# Mutating a nanobody against a hydrogenase maturation protease

The target is a hydrogenase maturation protease from the TACK group.

Target sequence: MVVSYPFKLRILIAGIGDLLRKDDGFGPRVIKKLEKLKLPDKVVVKDYGISCFELIFDLKDFDEVVFVDAVDFDGKVGEIRLFKPKARKMGKDEVVKSIKLSLHELELQGIIDLAYSLNVLPKKVLVVGCKPKDLGFGLDLSKEVEEAVDKAVKKIANEIVYFKKE

Starting nanobody, numbered sequentially along its chain: QVQLVESGGGLVQPGGRLRLSCAASGFDDDVFQMQWYRQSPGTERELVAAISSFLGRQDYGDSVKGRFTISRDNAKTTVYLEMNSLKPEDTATYYCSAYYDLEPYWGRGTQVTVSS

Predicted complex (target, then binder):
Amino acid sequence: MVVSYPFKLRILIAGIGDLLRKDDGFGPRVIKKLEKLKLPDKVVVKDYGISCFELIFDLKDFDEVVFVDAVDFDGKVGEIRLFKPKARKMGKDEVVKSIKLSLHELELQGIIDLAYSLNVLPKKVLVVGCKPKDLGFGLDLSKEVEEAVDKAVKKIANEIVYFKKE
Amino acid sequence: QVQLVESGGGLVQPGGRLRLSCAASGFDDDVFQMQWYRQSPGTERELVAAISSFLGRQDYGDSVKGRFTISRDNAKTTVYLEMNSLKPEDTATYYCSAYYDLEPYWGRGTQVTVSS
């Protein structure tokens, strides 16, 4: 083999959200579309839905993580925001409380802080967030968030896909 | 129009240094990985280095690790390859590349020749 691969480290693309809560299905929908692409061997895409413990358990096996989630930041509906979150070390009592909660009770920052406090958060962390419009019960994304799904898929693919030798 | 334009190639003596640039234009987003490849006559194209836009990731092929450094302009769209301790086997055409909007893009290449 005369070609070496540039990336030996594993990346997790983690979708978060409740498909039954309209725009909160953003993460899972992005993951569903990413699964259809030919991705590098070191990239794992996975829909965690509301399964906090499965996500925390899996994080230890990766060097980088991209969280894909609906995030209610101050912005326009459907806006995609990419950011590198800061992780905070929790106290013992705070860790115990967080472990007793489920993913749908922890906000993304809480999941990140818990993973950090348990020493399982990868060194490189990115969030791909989308401003939701409607988080009520239902299966359909709002139009703005539906369009944002396609944009997020492209942004993520642009960061992680590389050419195989030819 | 999406374009990748390499520059900075040339003739250099063994042990020398050279800096390549790749200017990217026509992309409607600045979130994408950029890469350097090289190819000598009679060989397959070899990945040299890669840099992400916001993950802060920098990777190198084994043959250049420790000698080459990839970097990216804070203003956005220019990627550099700092080549130190150059050897005759580094002689090649160097190509800049990117994956964008589900398609590969390549520059036209810049020649680097390391000759005693």
């Amino acid at each position: 083999m005369v070609v070496s691969y540039p990336f030996k480290l594993r990346i997790l693309i983690a979708g978060i959200g409740d498909l039954l809560r309209k725009d909160d299905g953003f993460g899972p929908r992005v993951i569903k579309k990413l699964e259809k692409l030919k991705l590098p061997d070191k990239v794992v895409v996975k829909d965690y839905g509301i399964s906090c413990f499965e996500l925390i358990f899996d994080l230890k096996d990766f060097d980088e993580v991209v969280f894909v989630d609906a995030v209610d930041f101050d912005g326009k509906v459907g806006e995609i925001r990419l950011f590198k979150p800061k992780a905070r070390k929790m106290g013992k009592d705070e860790v115990v409380k967080s472990i007793k909660l489920s993913l749908h009770e922890l906000e993304l920052q809480g999941i990140i802080d818990l993973a950090y406090s348990l020493n399982v958060l990868p060194k490189k962390v990115l969030v791909v967030g989308c401003k939701p419009k409607d988080l009520g019960f239902g299966l359909d994304l709002s139009k703005e968030v539906e369009e944002a799904v396609d944009k997020a898929v492209k942004k993520i693919a642009n960061e992680i896909v590389y050419f195989k030798k030819e | 129009q999406v374009q990748l334009v390499e520059s900075g190639g040339g003739l250099v003596q063994p042990g020398g240094r050279l800096r390549l640039s790749c200017a990217a234009s026509g992309f409607d987003d600045d979130v994408f990985q950029m890469q350097w490849y090289r190819q000598s006559p009679g060989t397959e194209r070899e990945l040299v280095a890669a840099i992400s836009s916001f993950l802060g990731r920098q990777d190198y092929g084994d043959s250049v690790k420790g000698r080459f450094t990839i970097s990216r302009d804070n203003a956005k769209t220019t990627v550099y390859l700092e080549m130190n301790s150059l050897k005759p086997e580094d002689t090649a055409t160097y190509y800049c590349s990117a994956y964008y909007d589900l398609e590969p893009y390549w520059g036209r290449g810049t020649q680097v020749t390391v000759s005693s």

All structures and binding outcomes here are computed predictions, and none has been measured.

1. What does V31I/Q33F do to the starting design, our first parent? In CDR1, Val31 touches target Leu82 and Glu159, while Gln33 rests against Glu159 and hydrogen-bonds to the target backbone at Asn158 and Val161. Result: Predicted binding is far weaker, and the parent stays. The mutant cannot be placed reliably on the target. A phenyl ring may crowd this close approach between backbones, though either mutation could be responsible.

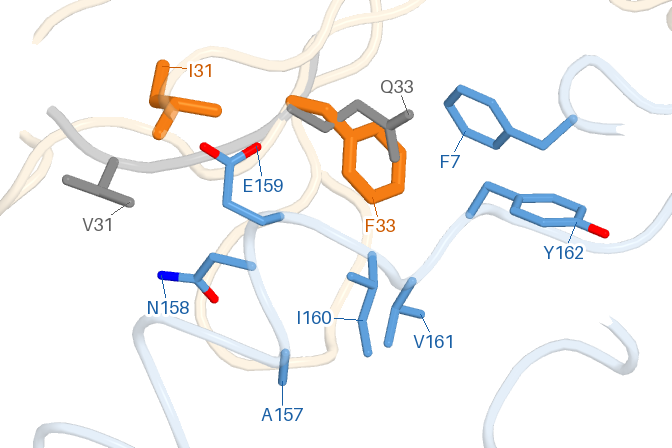
V31I/Q33F is laid onto the parent's pose near target Asn158, Glu159 and Val161, with old side chains gray, new ones orange and target residues blue. Only one of the repeated predictions is pictured each time, with dashes for its possible hydrogen bonds; the description keeps to bonds found in a majority of the models.

2. How does Q33E/L55N fare? It turns the same hydrogen-bonding Gln33 into an acid and puts an amide in place of CDR2 Leu55, which touches target Leu126. Result: Predicted affinity falls sharply, and no dependable pose emerges. A negative charge beside target Glu159 may be unfavorable, as may the loss of a hydrophobic partner for Leu126.

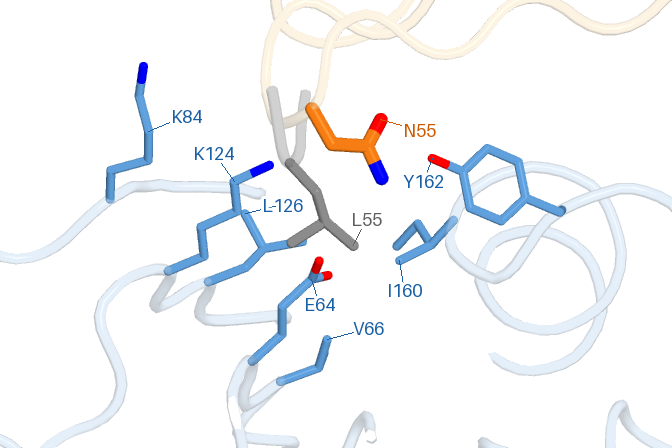
L55N is shown with target Glu64, Lys84, Lys124 and Leu126.

3. What happens when D29E/R57N alters two salt-bridging residues? CDR1 Asp29 pairs with target Lys155, and CDR2 Arg57 pairs with target Glu64 while lying against Phe7 and Ile11. Result: Computed binding is about the same, so the parent stays. Glu29 keeps its salt bridge, and Asn57 hydrogen-bonds to target Glu64 and Lys124. These bonds may offset the lost arginine contacts and a lost hydrogen bond from binder Ser53 to target Glu159.

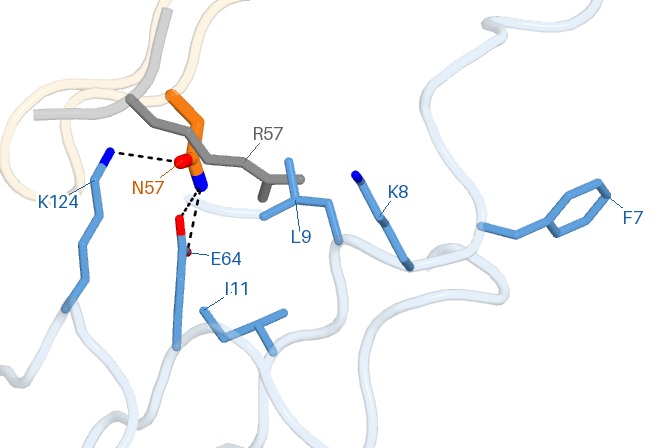
R57N appears among target Phe7, Ile11, Glu64 and Lys124.

4. What about R57Y/Y105D? An aromatic ring replaces the arginine paired with target Glu64, and an acid replaces CDR3 Tyr105, which only grazes target Phe163. Result: Predicted affinity hardly moves, and neither mutation is kept. Tyr57 still lies against target Phe7 and Ile11, while Asp105 has no lasting contact. The salt bridge seems dispensable here, perhaps because binder Phe32 and Leu55 gain backbone hydrogen bonds to target Glu159.

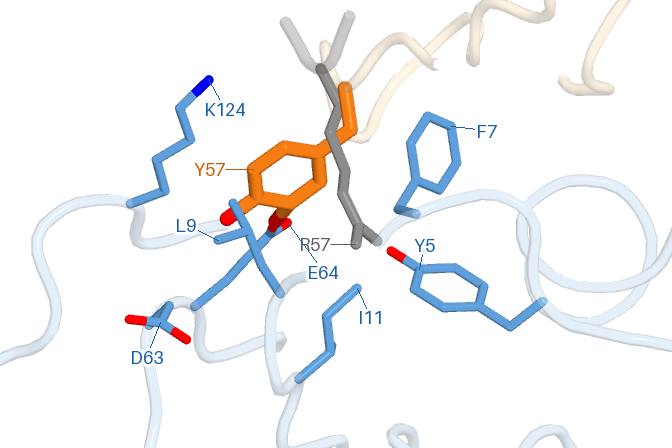
R57Y is drawn beside target Phe7, Ile11 and Glu64.

5. Does F54L/Y100R shift the prediction? CDR2 Phe54 touches target Leu82, Leu126 and Glu159, with backbone hydrogen bonds to Lys84 and Glu159. CDR3 Tyr100 just brushes target Asn158. Result: The mutant is level with the parent by the score and is set aside. Leu54 contacts target Leu126, Ile156 and Glu159, keeping the backbone bond to the last, and Arg100 remains peripheral. This patch apparently accepts a hydrophobic side chain without a ring.

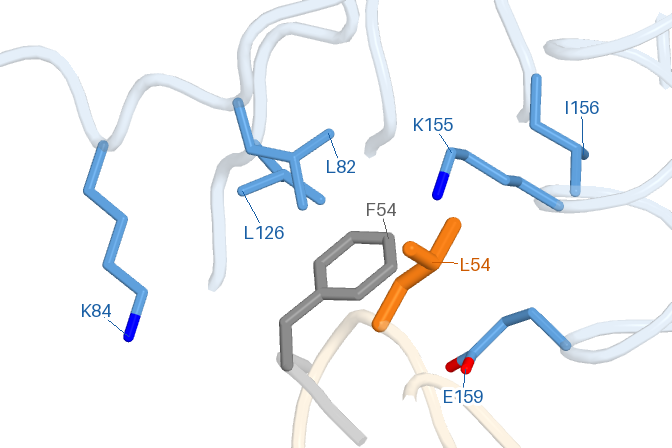
F54L is shown with target Leu82, Leu126, Ile156 and Glu159.

6. What follows from the larger side chains of V31Y/S52N? Val31 sits against target Leu82 and Glu159, and CDR2 Ser52 scarcely reaches that same glutamate. Result: Computed binding goes down, and the mutant's placement is uncertain. Extra bulk around target Glu159 is a plausible cause, but the two mutations cannot be judged separately.

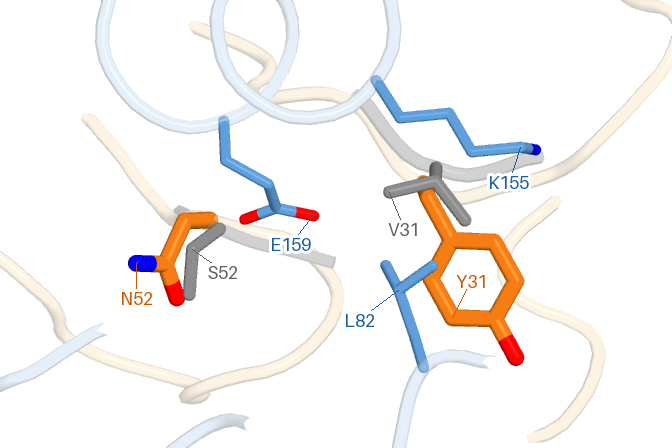
V31Y/S52N appears near target Leu82, Lys155 and Glu159.

7. How does CDR2 respond to S53R/L55F? Ser53 hydrogen-bonds to target Glu159 through both backbone and side chain, and Leu55 meets target Leu126. Result: Predicted binding is weaker, with no trustworthy pose to inspect. Although arginine complements glutamate in charge, it may be too long to reproduce serine's close hydrogen bond. The ring at binder position 55 could also fit poorly.

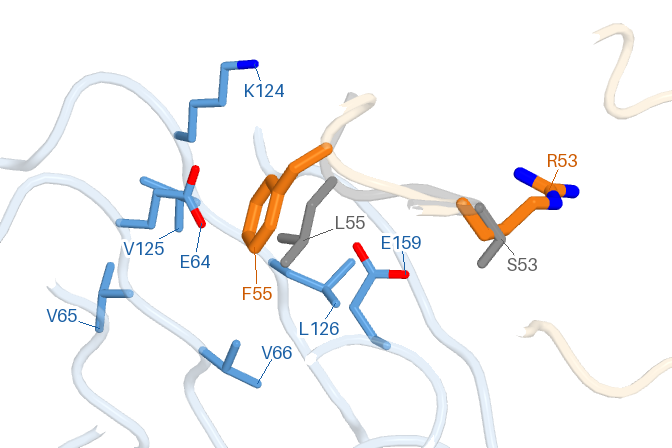
S53R/L55F is drawn with target Lys124, Leu126 and Glu159.

8. What would you expect of Q33Y/R57K? Gln33 bonds to the target backbone at Asn158 and Val161, while Arg57 contacts target Phe7, Ile11 and Glu64. Result: The mutant is far inferior by the score and has no convincing pose. Since binder position 57 accepts asparagine and tyrosine in other mutants, suspicion falls mainly on the ring at 33, echoing mutant 1.

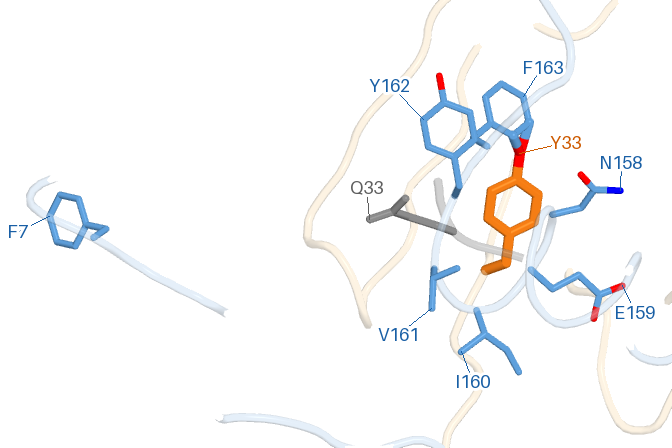
Q33Y is shown along the target stretch from Asn158 to Phe163.

9. Where does Y100S/D101I take the design? In CDR3, Tyr100 lightly touches target Asn158, while Asp101 forms a salt bridge with target Lys154 and a backbone hydrogen bond to Asn158. Result: Predicted affinity falls steeply, and the complex cannot be modelled with confidence. Replacing the acid beside a lysine with a branched hydrocarbon seems the likelier cause, given how little contact Tyr100 makes.

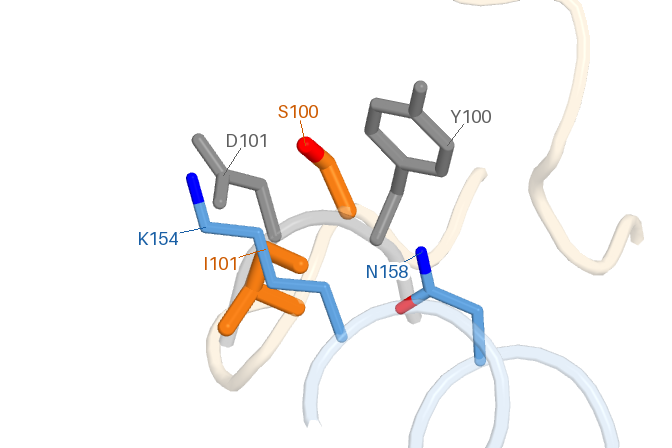
Y100S/D101I appears with target Lys154 and Asn158.

10. Do the small changes of S52G/A98T matter? Ser52 has only glancing contact with target Glu159, as does CDR3 Ala98 with target Phe163. Result: Computed binding goes down without a reliable pose, leaving the starting design as the parent. The contacts do not explain this loss, though an effect on loop shape is possible.

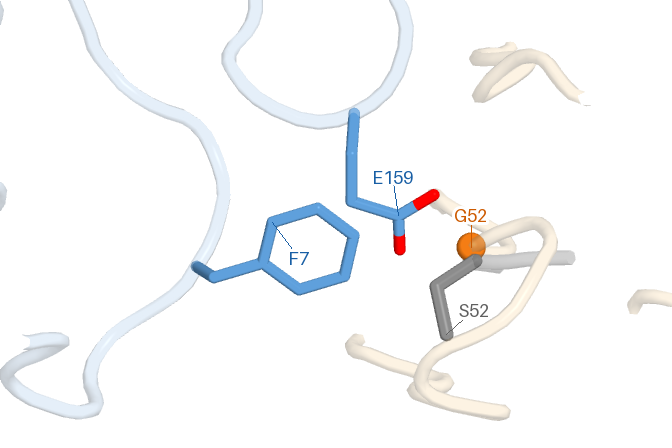
S52G is drawn near target Phe7 and Glu159.

11. What if F54V/L102F removes a ring from CDR2 and adds one to CDR3? Phe54 lies against target Leu82, Leu126 and Glu159, and Leu102 against target Leu37. Result: Predicted binding is stronger, and this mutant becomes the parent. Val54 retains contact with target Leu126 and the backbone bond to Glu159, while Phe102 still meets target Leu37. The hydrophobic surfaces may fit together better, but the contacts show no clear reason and neither mutation can take sole credit.

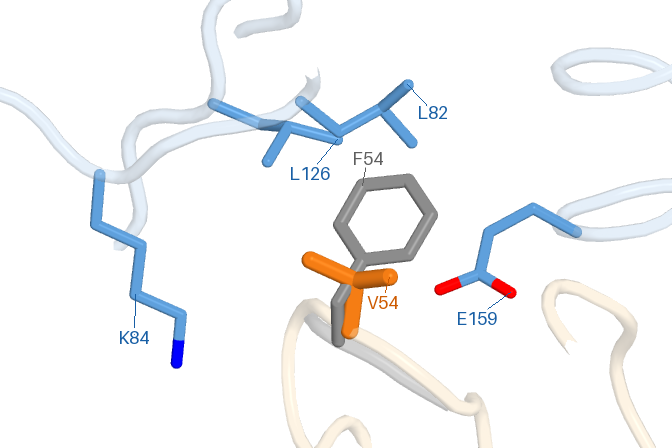
F54V is shown beside target Leu82, Lys84, Leu126 and Glu159.

12. How does Y99T/F102Y compare with this new parent? In CDR3, Tyr99 now touches target Val161, and Phe102 touches target Leu37. Result: Predicted affinity is essentially unchanged, so the parent is retained. Thr99 hydrogen-bonds to the backbone of target Val161 and contacts both Val161 and Phe163. Tyr102 reaches target Ala157 as well as Leu37. Added contacts need not improve a design, perhaps because burying polar groups carries its own cost.

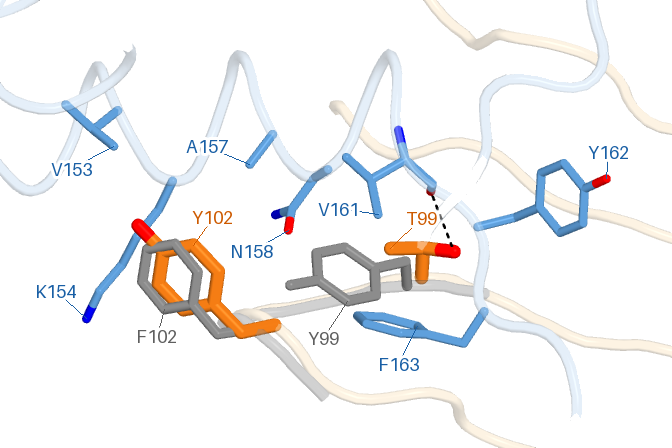
Y99T/F102Y appears with target Ala157, Val161 and Phe163.

13. What comes of G56D/Y100F? CDR2 Gly56 is just within reach of target Lys124, and Tyr100 rests on target Asn158 in this parent. Result: Computed binding holds steady, and the mutations are not carried forward. Asp56 gains a salt bridge to target Lys84 and a backbone hydrogen bond to Lys124, while Phe100 stays on target Asn158. The new ion pair may only repay the cost of displacing water, and binder Leu47 also loses contact with target Tyr162.

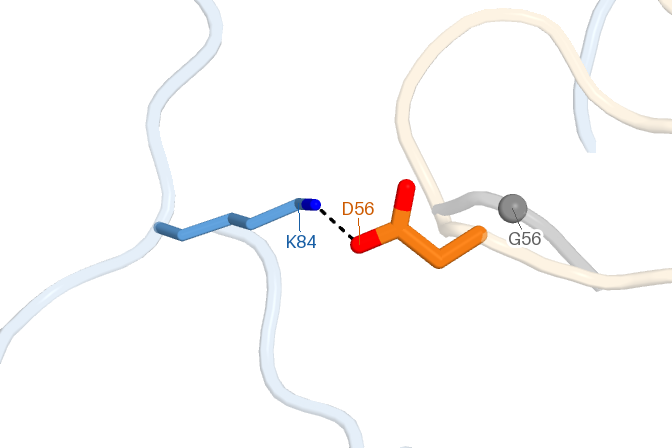
G56D is drawn with target Lys84.

14. What is the effect of shortening two side chains with Q33A/Y99N? Gln33 has a backbone-to-backbone hydrogen bond with target Asn158, and it touches Glu159 and bonds to that residue's backbone. Tyr99 leans on target Val161. Result: Predicted affinity rises, making this the next parent. Ala33 keeps the backbone bond to target Asn158 and the contact with Glu159, and Asn99 touches target Val161 and Tyr162. Alanine may suit the close approach of the backbones, although its effect is not separated from that of Asn99.

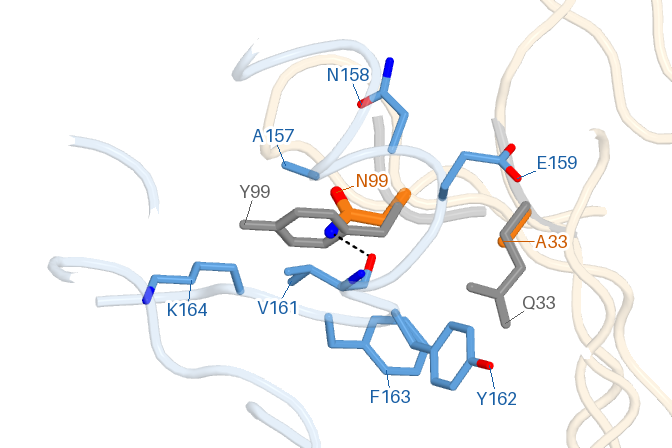
Q33A/Y99N is shown against target Asn158, Glu159, Val161 and Tyr162.

15. How does trading two acids for hydrophobic residues in D59V/D101L turn out? CDR2 Asp59 contacts target Tyr5 and Phe7 and hydrogen-bonds to the backbone of Lys8. Asp101 lies against target Lys154 and bonds through its backbone to Asn158. Result: Predicted binding is much weaker, with no well-defined pose. Both hydrophobic replacements of Asp101 accompany large losses, suggesting a need for polarity there, though losing Asp59 may also contribute.

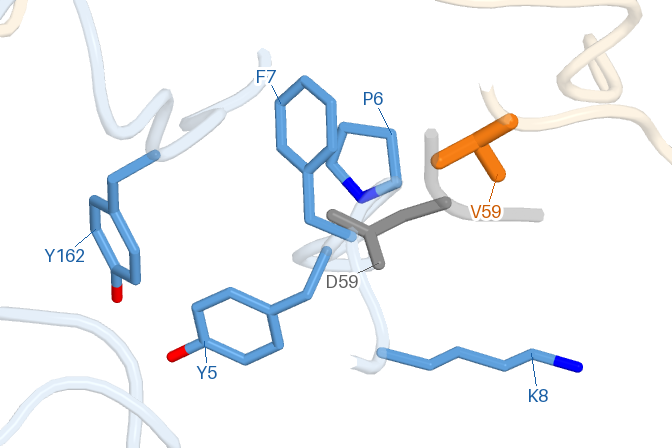
D59V appears beside target Tyr5, Phe7 and Lys8.

16. What does L55K/D59Q do by making CDR2 more positive? Leu55 now makes a backbone hydrogen bond to target Glu159, and Asp59 meets target Tyr5, Phe7 and Lys8. Result: By the score this mutant is far inferior, and its position on the target is unresolved. Lys55 might be repelled by target Lys84 and Lys124, or Gln59 might fail to replace the shorter acid. The parent stays.

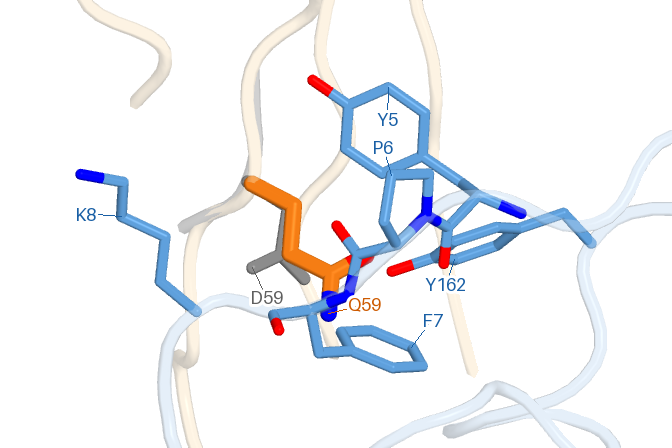
D59Q is laid onto the parent's pose near target Tyr5, Phe7, Lys8 and Tyr162.

17. How does CDR1 take D28P/V31N? Asp28 has no persistent target contact, while Val31 touches target Leu82 and Glu159. Result: Computed binding goes up, and both mutations are kept. Pro28 also lacks a steady contact, and Asn31 touches only target Leu82. Elsewhere, binder Tyr37 gains a hydrogen bond to the backbone of target Phe163, and binder Leu55 gains contacts with target Lys84 and Val125, while binder Arg57 leaves target Phe7. The benefit may be indirect, perhaps through a stiffer loop or a shift in how the nanobody sits.

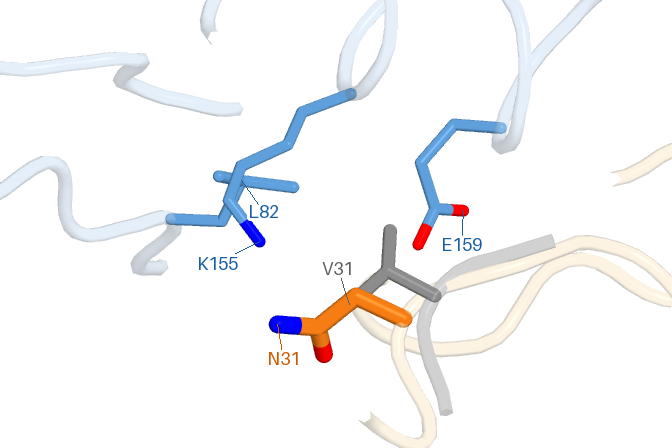
V31N is drawn with target Leu82, Lys155 and Glu159.

The best design overall is mutant 17, which carries D28P/V31N/Q33A/F54V/Y99N/L102F. Its predicted binding is far stronger than that of the starting design, and its interface is modelled with moderate confidence.

Final sequence: QVQLVESGGGLVQPGGRLRLSCAASGFPDDNFAMQWYRQSPGTERELVAAISSVLGRQDYGDSVKGRFTISRDNAKTTVYLEMNSLKPEDTATYYCSANYDFEPYWGRGTQVTVSS

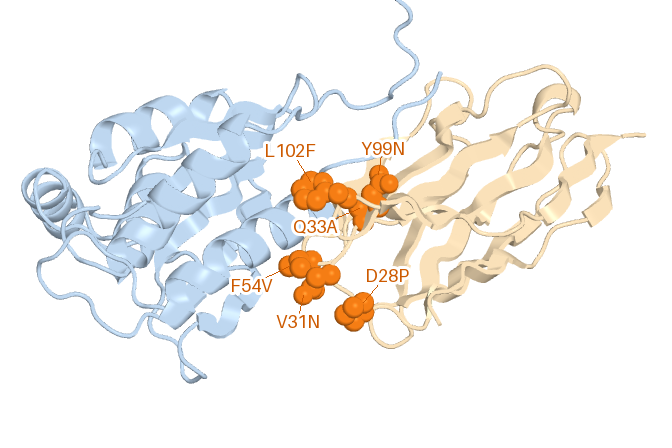
The whole final complex shows the target in pale blue and the binder in pale orange, with side chains that differ from the start as orange spheres.

What does this target want from a binder? The predictions favor a close fit along target residues Asn158 to Phe163. Binder Ala33 and Asp101 hydrogen-bond to target Asn158, binder Ser53 to target Glu159, and binder Arg57 and Asp59 to target Tyr162. The binder's Tyr37, Asn99 and Trp106 gather around target Phe163.

On either side, the predictions favor hydrophobic side chains: binder Val54 and Leu55 against target Leu126 and its neighbors, and binder Phe102 against target Leu37. Salt bridges join binder Asp29 to target Lys155 and binder Arg57 to target Glu64, though the latter appears replaceable.

Because the mutations come in pairs, preferences at single binder positions remain inferences. The predictions favor a small residue at 33, proline at 28 with asparagine at 31, a compact polar residue at 99, and keeping Ser52, Ser53, Leu55, Asp59 and Asp101. Positions 56, 57 and 100 seem more forgiving. Mutants with weaker predicted binding suggest avoiding rings or an acid at 33, isoleucine or tyrosine at 31, a long side chain at 53, replacement of Leu55 or Asp59, and hydrophobic residues at 101.